User: How does a small binder cover a surface where glycine, alanine and leucine sit among charged side chains? The target is a bacterial DUF4440 domain-containing protein, and the design is an 89-residue minibinder that lays its strands against a largely helical site.

Target: MTAPQSDRGTGEREQFLRWLEGTLHAAELALHDGDAEPRRALWSRQEPVSVLGAWRTAIGQEEVGALFTDLGRSFSECTSYSFELLAYDVVGDMAYTAGLEHTSTSVDGEPRTYTLRATQVYRREDGAWRVVHRHGDTVVVEPAATPVSPPEWAATTTGGGSA

Starting binder: MLDLAEFELEFRDGSEVTILAYRARDGGVRLYGVLVYDDDDDPDRLHVEDFRSKGADLAEAAARFRRESRSPEFREALRAFLRELRRAQ

The predicted pose of the binder on its target:
């Protein structure tokens, strides 16, 4: 029996990428299929947590939880999801990713295909990666993409509305 | 009963399958599989394949997953996952 070679630094980055492309990807598929709990479970249960979405901001556990509930009710029939990773780093127990999310799903029953620019920040908590922050926004110019409209849960009746 | 379960299996060639199983609001079961493996030419590049099945219960979702997934890694990971669930009962 031979002992495995230690692989410091490179092993941490590789392990993070495999979690990102495996576990997080599966949870994103589930979310866009209307099953928000897998994605919610990957968020930190500590404070603070935050989402700066294209049409809705959520700060703290209660608002983030409500956001995932609304997303789960809105999404269905995901046909594809991919995250185009443009930049990332892992430093100790913190990591970030920046990239493009390419999604084809139904939003409130209507098929949509769109791209968001997304930055997420992660913290390792009790040996597992957790999301602590997300910033996701529309792409200003996407010549081949369908323009992104807010989902119905984010498109409030205006005149004094929020988000 | 099953609320949310996550399972991972790493193969000798370094590929890895993640399975997520979830009981949806309609009472049915969803299985999501993601296979991740290294590119032969670029060690910094990962390839991702995914697969999803649904059923009224875990047995139905698993049967569809087994029948319809392309990669043998998905079927092996599913078998191991189901064994782990039975041990946990």
């Amino acid at each position: 029996m031979t002992a495995p070679q230690s692989d410091r630094g490179t092993g941490e980055r590789e392990q993070f990428l495999r979690w990102l492309e495996g576990t997080l990807h599966a949870a994103e598929l589930a979310l866009h299929d209307g099953d928000a709990e897998p994605r919610r479970a990957l968020w930190s249960r500590q404070e603070p947590v935050s989402v700066l979405g294209a049409w809705r901001t959520a700060i703290g556990q209660e608002e983030v939880g409500a956001l995932f509930t609304d997303l789960g009710r809105s999404f269905s029939e995901c046909t594809s999801y991919s995250f185009e990773l443009l930049a990332y780093d892992v430093v100790g127990d913190m990591a970030y990713t920046a990239g493009l999310e390419h999604t084809s799903t139904s939003v409130d029953g209507e098929p949509r295909t769109y791209t968001l620019r997304a930055t997420q920040v992660y913290r390792r908590e009790d040996g597992a990666w957790r999301v602590v922050h997300r910033h996701g926004d529309t792409v200003v110019v996407e010549p081949a993409a369908t323009p992104v409209s807010p989902p119905e849960w984010a498109a409030t009746t205006t005149g004094g509305g929020s988000a | 009963m099953l609320d949310l379960a996550e399972f991972e299996l790493e193969f000798r060639d370094g590929s890895e399958v993640t399975i997520l199983a979830y009981r949806a609001r309609d009472g049915g079961v969803r299985l999501y599989g993601v296979l991740v493996y290294d590119d032969d030419d670029d060690p910094d590049r990962l390839h991702v394949e995914d697969f999803r099945s649904k059923g009224a219960d875990l047995a139905e979702a698993a049967a569809r997953f087994r029948r319809e997934s392309r990669s043998p890694e998905f079927r092996e990971a599913l078998r191991a996952f189901l064994r782990e669930l039975r041990r946990a009962q």

Expert: It has to fit the nonpolar patches while offering partners to the polar groups it shields from water. The structures and the effect of every mutation here come from computational predictions, not measurements. Each variant is compared with the parent sequence, meaning the best design so far.

User: Binder Arg52 forms a salt bridge with target Asp33 and a hydrogen bond to the backbone of target Cys78. Would p.Arg52Phe make a stronger or weaker binder?

Expert: Much weaker, by prediction, so the parent sequence stays. The variant has no reliable placement on the target. Phenylalanine can make neither polar interaction, which probably explains the loss.

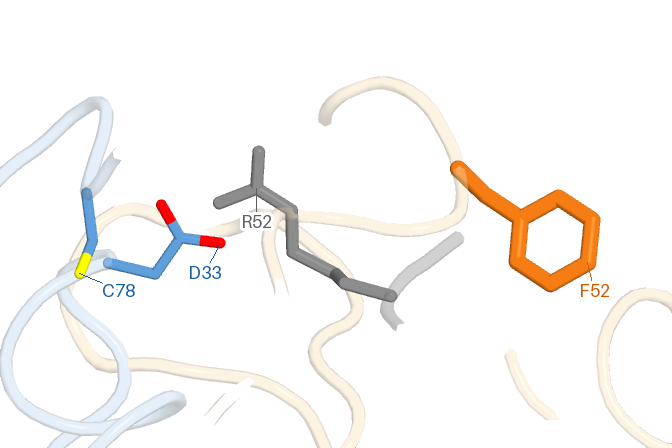
The p.Arg52Phe variant is overlaid on the parent's pose, with the old side chain gray, the new one orange, and target Asp33 and Cys78 blue. Each close-up shows one of several predicted models, with close polar atoms joined by dashes; the discussion ignores those that don't recur across predictions.

User: Binder Val34, in the third strand, rests against target Gly22, His25 and Ala26. Would p.Val34Ala help or hurt?

Expert: It is predicted to hurt badly and is dropped. No convincing complex emerges. Alanine is probably too small to fill the space over this stretch of helix.

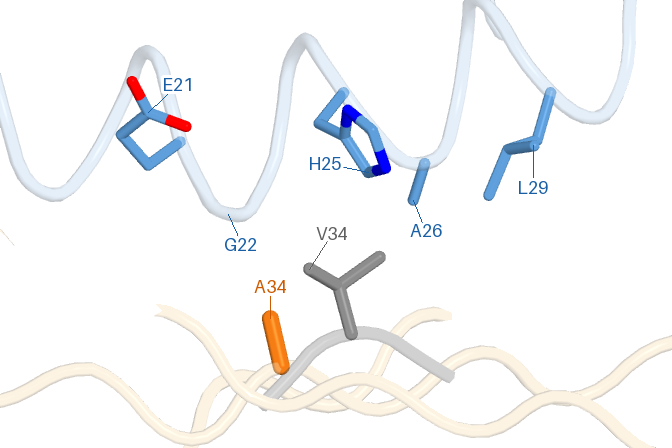
The p.Val34Ala site is shown with target Gly22, His25 and Ala26.

User: In the fourth strand, binder Asp50 hydrogen-bonds to target His25 and touches both it and Leu29. Is p.Asp50Gly expected to enhance or reduce affinity?

Expert: It is expected to reduce it sharply, so aspartate stays. The binding arrangement becomes uncertain. Glycine removes the carboxylate and tends to destabilize strands, and either could contribute.

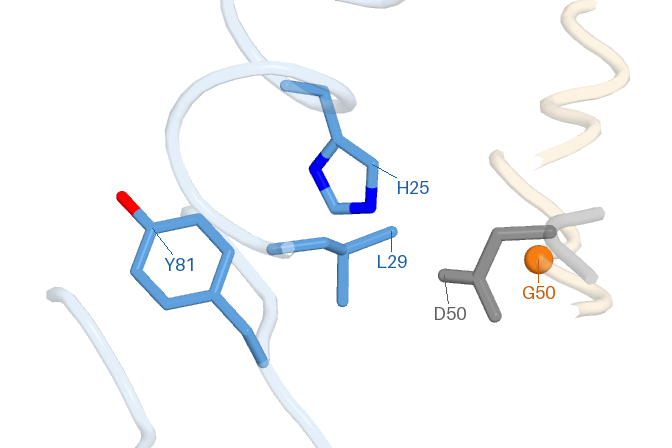
Target His25, Leu29 and Tyr81 are drawn around p.Asp50Gly.

User: Binder Met1 makes no consistent contact with the target. With p.Met1Gly, would you call the binder stronger or weaker?

Expert: Stronger in the prediction, and this becomes the parent sequence. Glycine makes no lasting contact either. Elsewhere, a backbone hydrogen bond appears between binder Arg25 and target Asp35, but nothing at the mutated position explains the gain.

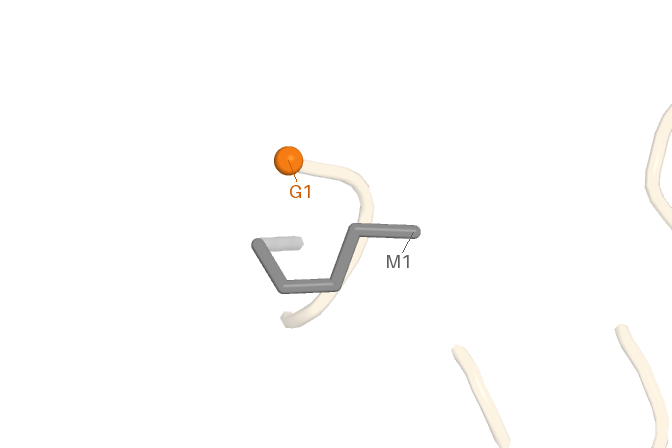
The p.Met1Gly site has no target residue near enough to be drawn.

User: Binder Leu4, in the first strand, leans on target Pro38. Does p.Leu4Phe help or hurt the interaction?

Expert: It hurts the modelled interaction and is not kept. The ring touches target Ala41 instead, and binder Tyr22 trades its contact with target Ala30 and hydrogen bond to Asp35 for packing against Glu37. The extra bulk seems to disturb this edge of the interface.

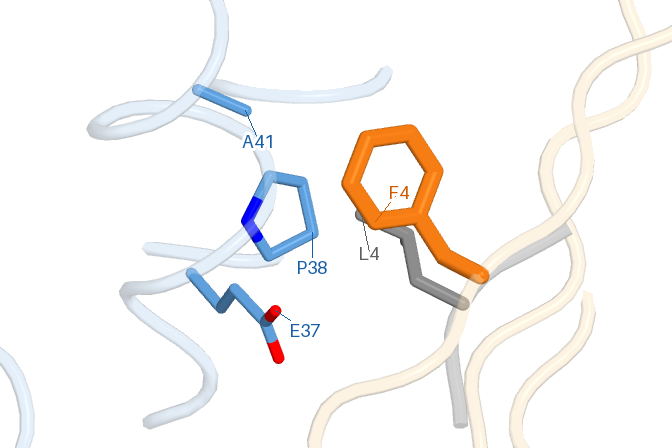
The p.Leu4Phe site appears beside target Glu37, Pro38 and Ala41.

User: Back at binder Asp50, against target His25 and Leu29, should p.Asp50Asn raise or lower affinity?

Expert: Predicted affinity falls steeply, so the parent sequence stands. Asparagine still hydrogen-bonds to target His25 and touches Leu29, but it and binder Val48 no longer pack against that histidine. Together with the glycine result, this suggests that the carboxylate itself matters.

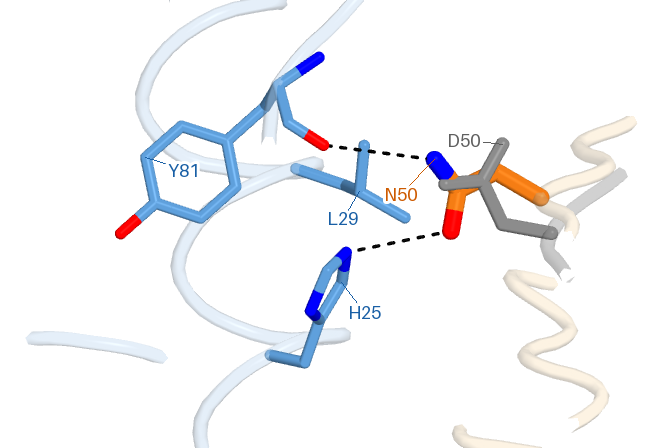
The p.Asp50Asn site is shown with target His25, Leu29 and Tyr81.

User: Binder Asp44, in a loop, hydrogen-bonds to target Tyr88. Would p.Asp44Asn bind more strongly or more weakly?

Expert: More weakly, as computed, and it is set aside. Asparagine finds no stable partner on the target, and the backbone bond between binder Arg25 and target Asp35 disappears. The neutral amide may be a poorer acceptor for the tyrosine hydroxyl.

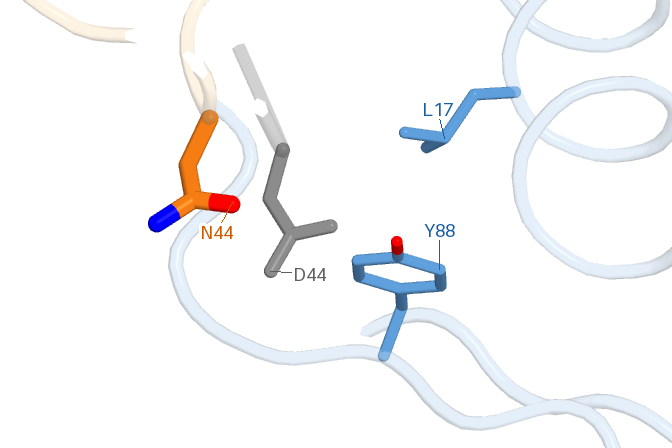
Target Leu17 and Tyr88 are drawn near p.Asp44Asn.

User: Binder Ala24, in the second strand, only grazes target Asp35. Would p.Ala24Lys help or hurt?

Expert: Neither, really; predicted binding is about the same, so alanine stays. Lysine forms a salt bridge with target Asp35, while binder Tyr22 loses its hydrogen bond to that residue and other nearby contacts shift. The gains and losses plausibly cancel.

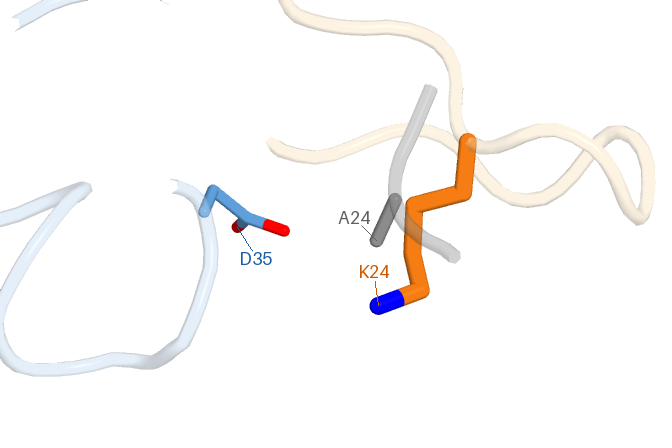
The p.Ala24Lys site appears with target Asp35.

User: Binder Val36, in the third strand, touches target Glu21. Is p.Val36Glu expected to be affinity-enhancing or affinity-reducing?

Expert: It is expected to be neither, and is not carried forward. Glutamate lies against target Arg18 as well as Glu21. Having both a positive and a negative neighbour may leave little net effect.

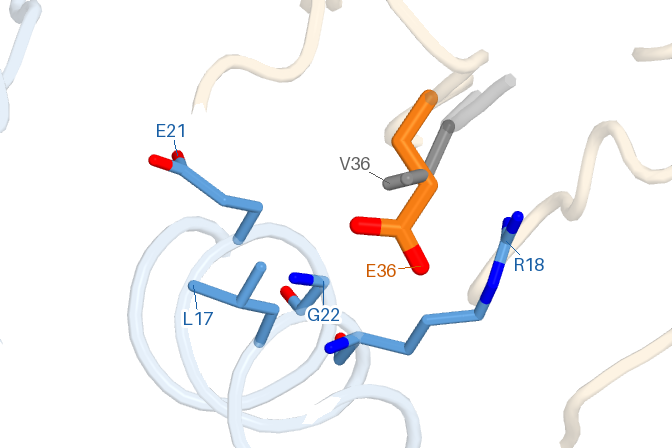
Target Leu17, Arg18, Glu21 and Gly22 are shown around p.Val36Glu.

User: Returning to binder Val34, over target Gly22, His25 and Ala26, would p.Val34Tyr give a stronger or weaker binder?

Expert: A far weaker one is predicted, and valine remains. The binder has no dependable docking position, probably because the ring cannot fit so close to the helix. Since alanine also fares poorly, this position appears tightly restricted in size.

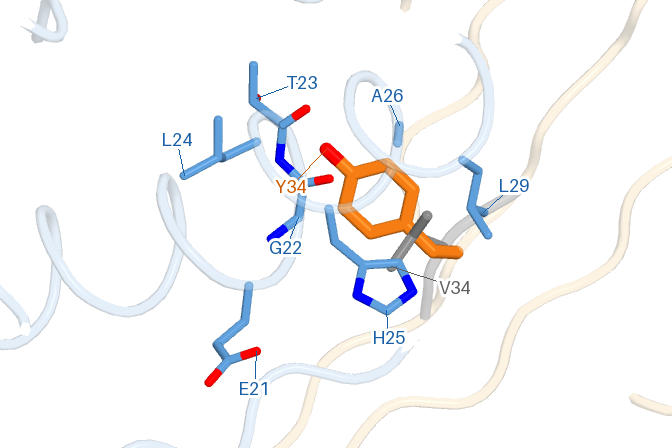
The p.Val34Tyr variant is overlaid on the parent's pose near target Gly22, His25 and Ala26.

User: Binder Val48, in the fourth strand, contacts target Glu21 and His25. Does p.Val48Glu help or hurt?

Expert: It hurts greatly in the prediction and is discarded. Glutamate still touches target His25 but brings its negative charge close to Glu21, so repulsion is the likely cause.

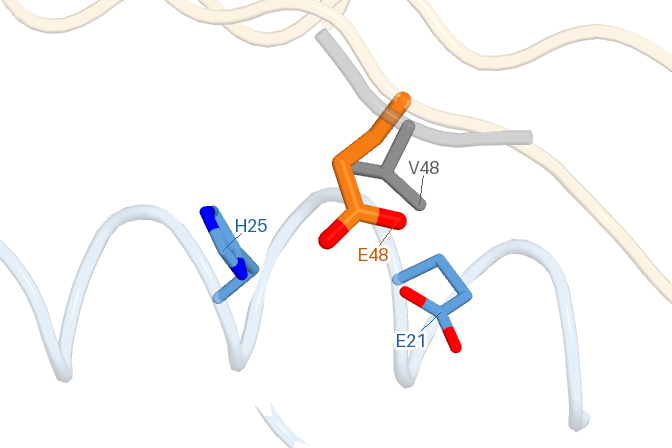
The p.Val48Glu site is drawn with target Glu21 and His25.

User: Binder Leu20, in the second strand, sits against target Ala26 and Pro38. Should p.Leu20Asp enhance or reduce affinity?

Expert: A large reduction is expected, so leucine stays. The modelled complex is too uncertain to assign contacts. Burying a carboxylate against these nonpolar residues would probably cost hydration without supplying a partner.

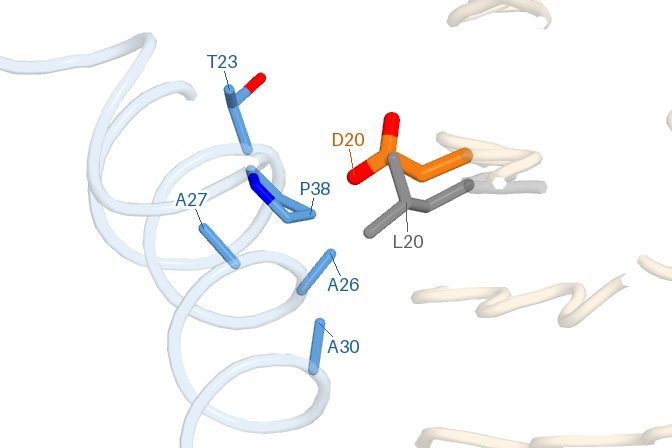
Target Ala26, Ala27, Ala30 and Pro38 appear around p.Leu20Asp.

User: Binder Tyr32, in the third strand, covers target Leu29 and Ala30 and hydrogen-bonds to Asp33. Is the binder stronger or weaker with p.Tyr32Trp?

Expert: Much weaker, as modelled, so tyrosine is retained. Tryptophan touches the same residues without the hydrogen bond, and binder Arg25 loses its bonds to target Gly34 and Asp35. Both the missing hydroxyl and the larger ring may be responsible.

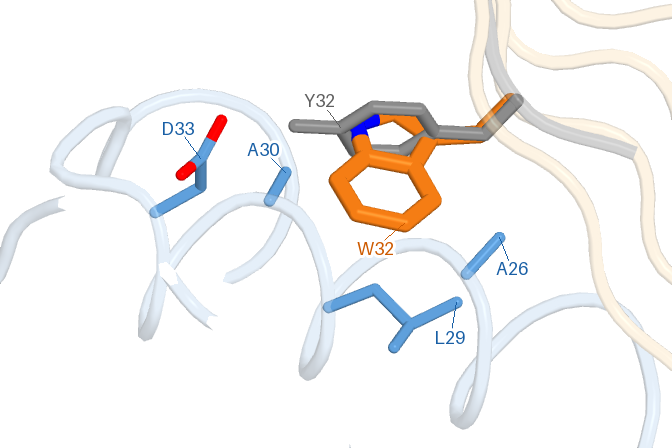
The p.Tyr32Trp site is shown with target Leu29, Ala30 and Asp33.

User: Binder Leu46, in the fourth strand, nestles against target Leu17, Arg18 and Glu21. Would p.Leu46Tyr help or hurt?

Expert: It is predicted to help, and joins p.Met1Gly in the parent sequence. Tyrosine both touches and hydrogen-bonds to target Glu21. Among other shifts, target Arg18 switches its salt bridge from binder Asp38 to binder Glu10. A side chain offering a hydroxyl along with packing surface plausibly suits the acidic neighbour better.

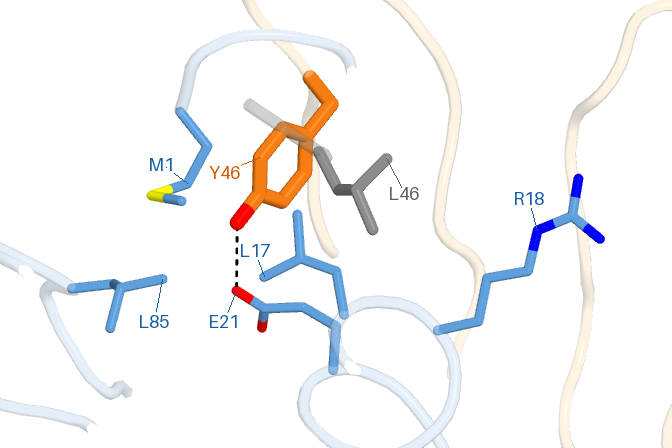
Target Met1, Leu17, Arg18 and Glu21 are drawn around p.Leu46Tyr.

User: Binder Arg52 now touches target Leu29, besides bonding to Asp33 and the Cys78 backbone. Is p.Arg52Lys expected to enhance or reduce affinity?

Expert: It is expected to enhance it, and enters the parent sequence. Lysine keeps both polar interactions and gives up the Leu29 contact, while binder Tyr46 gains packing against target Ala3. Retaining the charge probably separates lysine from phenylalanine, though its advantage over arginine is not clear from the contacts.

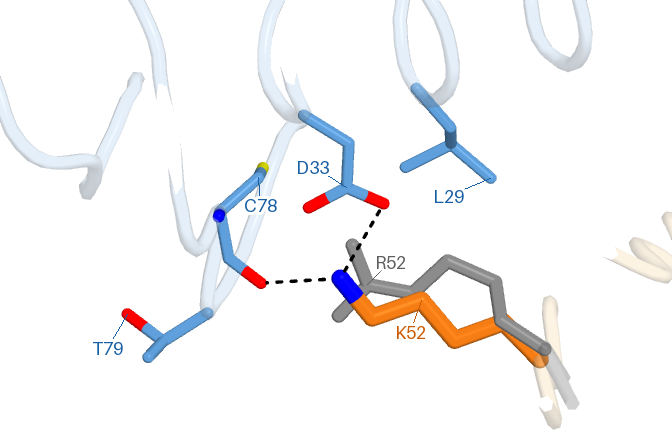
The p.Arg52Lys site appears with target Leu29, Asp33 and Cys78.

User: Binder Glu10, in the first strand, has that salt bridge with target Arg18. Would p.Glu10Arg make binding stronger or weaker?

Expert: Neither; predicted binding is comparable to before, and glutamate stays. The new arginine sits near the like charge of target Arg18 but pairs with target Glu14, which may compensate.

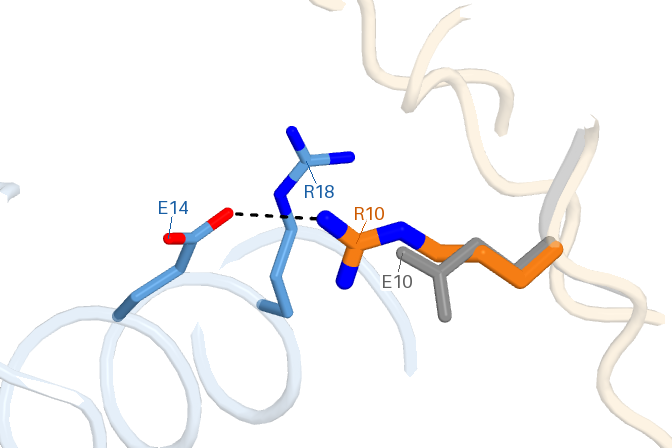
Target Glu14 and Arg18 are shown beside p.Glu10Arg.

User: Binder Arg45, in a loop, just brushes target Met1 and Thr2. Would p.Arg45Val help or hurt?

Expert: It is predicted to hurt severely and is not adopted. No trustworthy bound arrangement remains. Such light contacts do not explain the loss, although a branched valine might alter the loop's shape.

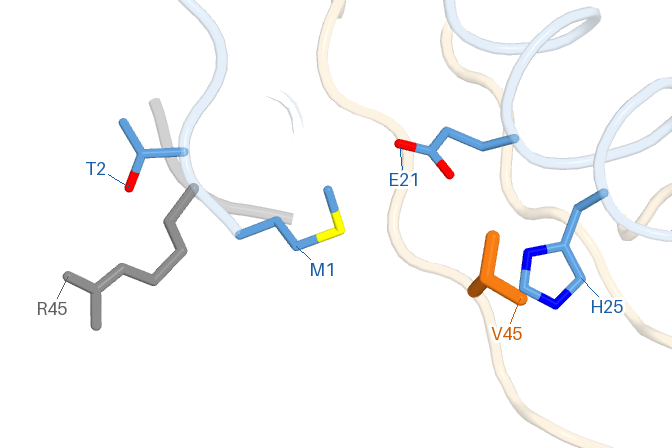
The p.Arg45Val variant is overlaid on the parent's pose, with target Met1, Thr2, Glu21 and His25.

User: Which design comes out best overall?

Expert: The one carrying p.Met1Gly+p.Leu46Tyr+p.Arg52Lys. It is predicted to bind far better than the starting design, and its interface is modelled with confidence.

Final binder: GLDLAEFELEFRDGSEVTILAYRARDGGVRLYGVLVYDDDDDPDRYHVEDFKSKGADLAEAAARFRRESRSPEFREALRAFLRELRRAQ

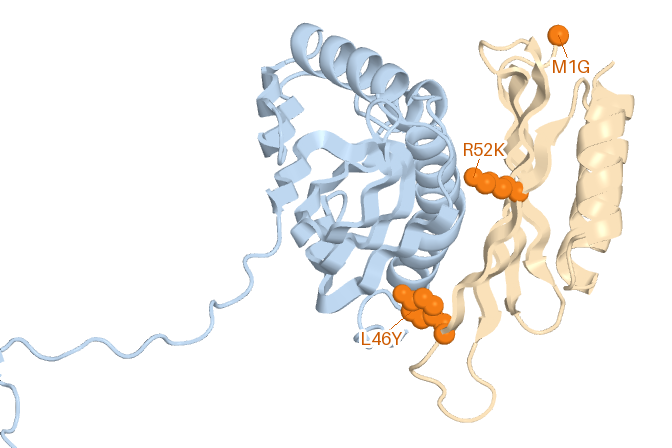
The final complex shows the target in pale blue and the binder in pale orange, with side chains that differ from the start as orange spheres.

User: What does this target want from a binder?

Expert: The predictions favor a closely fitted nonpolar centre, with binder Leu20 against target Ala26 and Pro38, and a valine-sized residue at binder position 34 over target Gly22, His25 and Ala26.

Around that centre they favor specific polar partners. Binder Tyr32 and a positive residue at position 52, preferably lysine, engage target Asp33. Binder Asp50 pairs with target His25, and binder Tyr46 with target Glu21. They also favor keeping Asp44 and Arg45 in the binder loop beside the target's N terminus, and glycine at the binder's first position, though the contacts explain little about those last two preferences.

The changes to avoid, by prediction, are shrinking or greatly enlarging binder Val34, putting acids at positions 20 or 48, adding aromatic bulk at 4 or 32, and removing the charge at 44, 45, 50 or 52. The charged replacements at binder positions 10, 24 and 36 are tolerated without benefit, so a new salt bridge alone is no reason to expect tighter binding.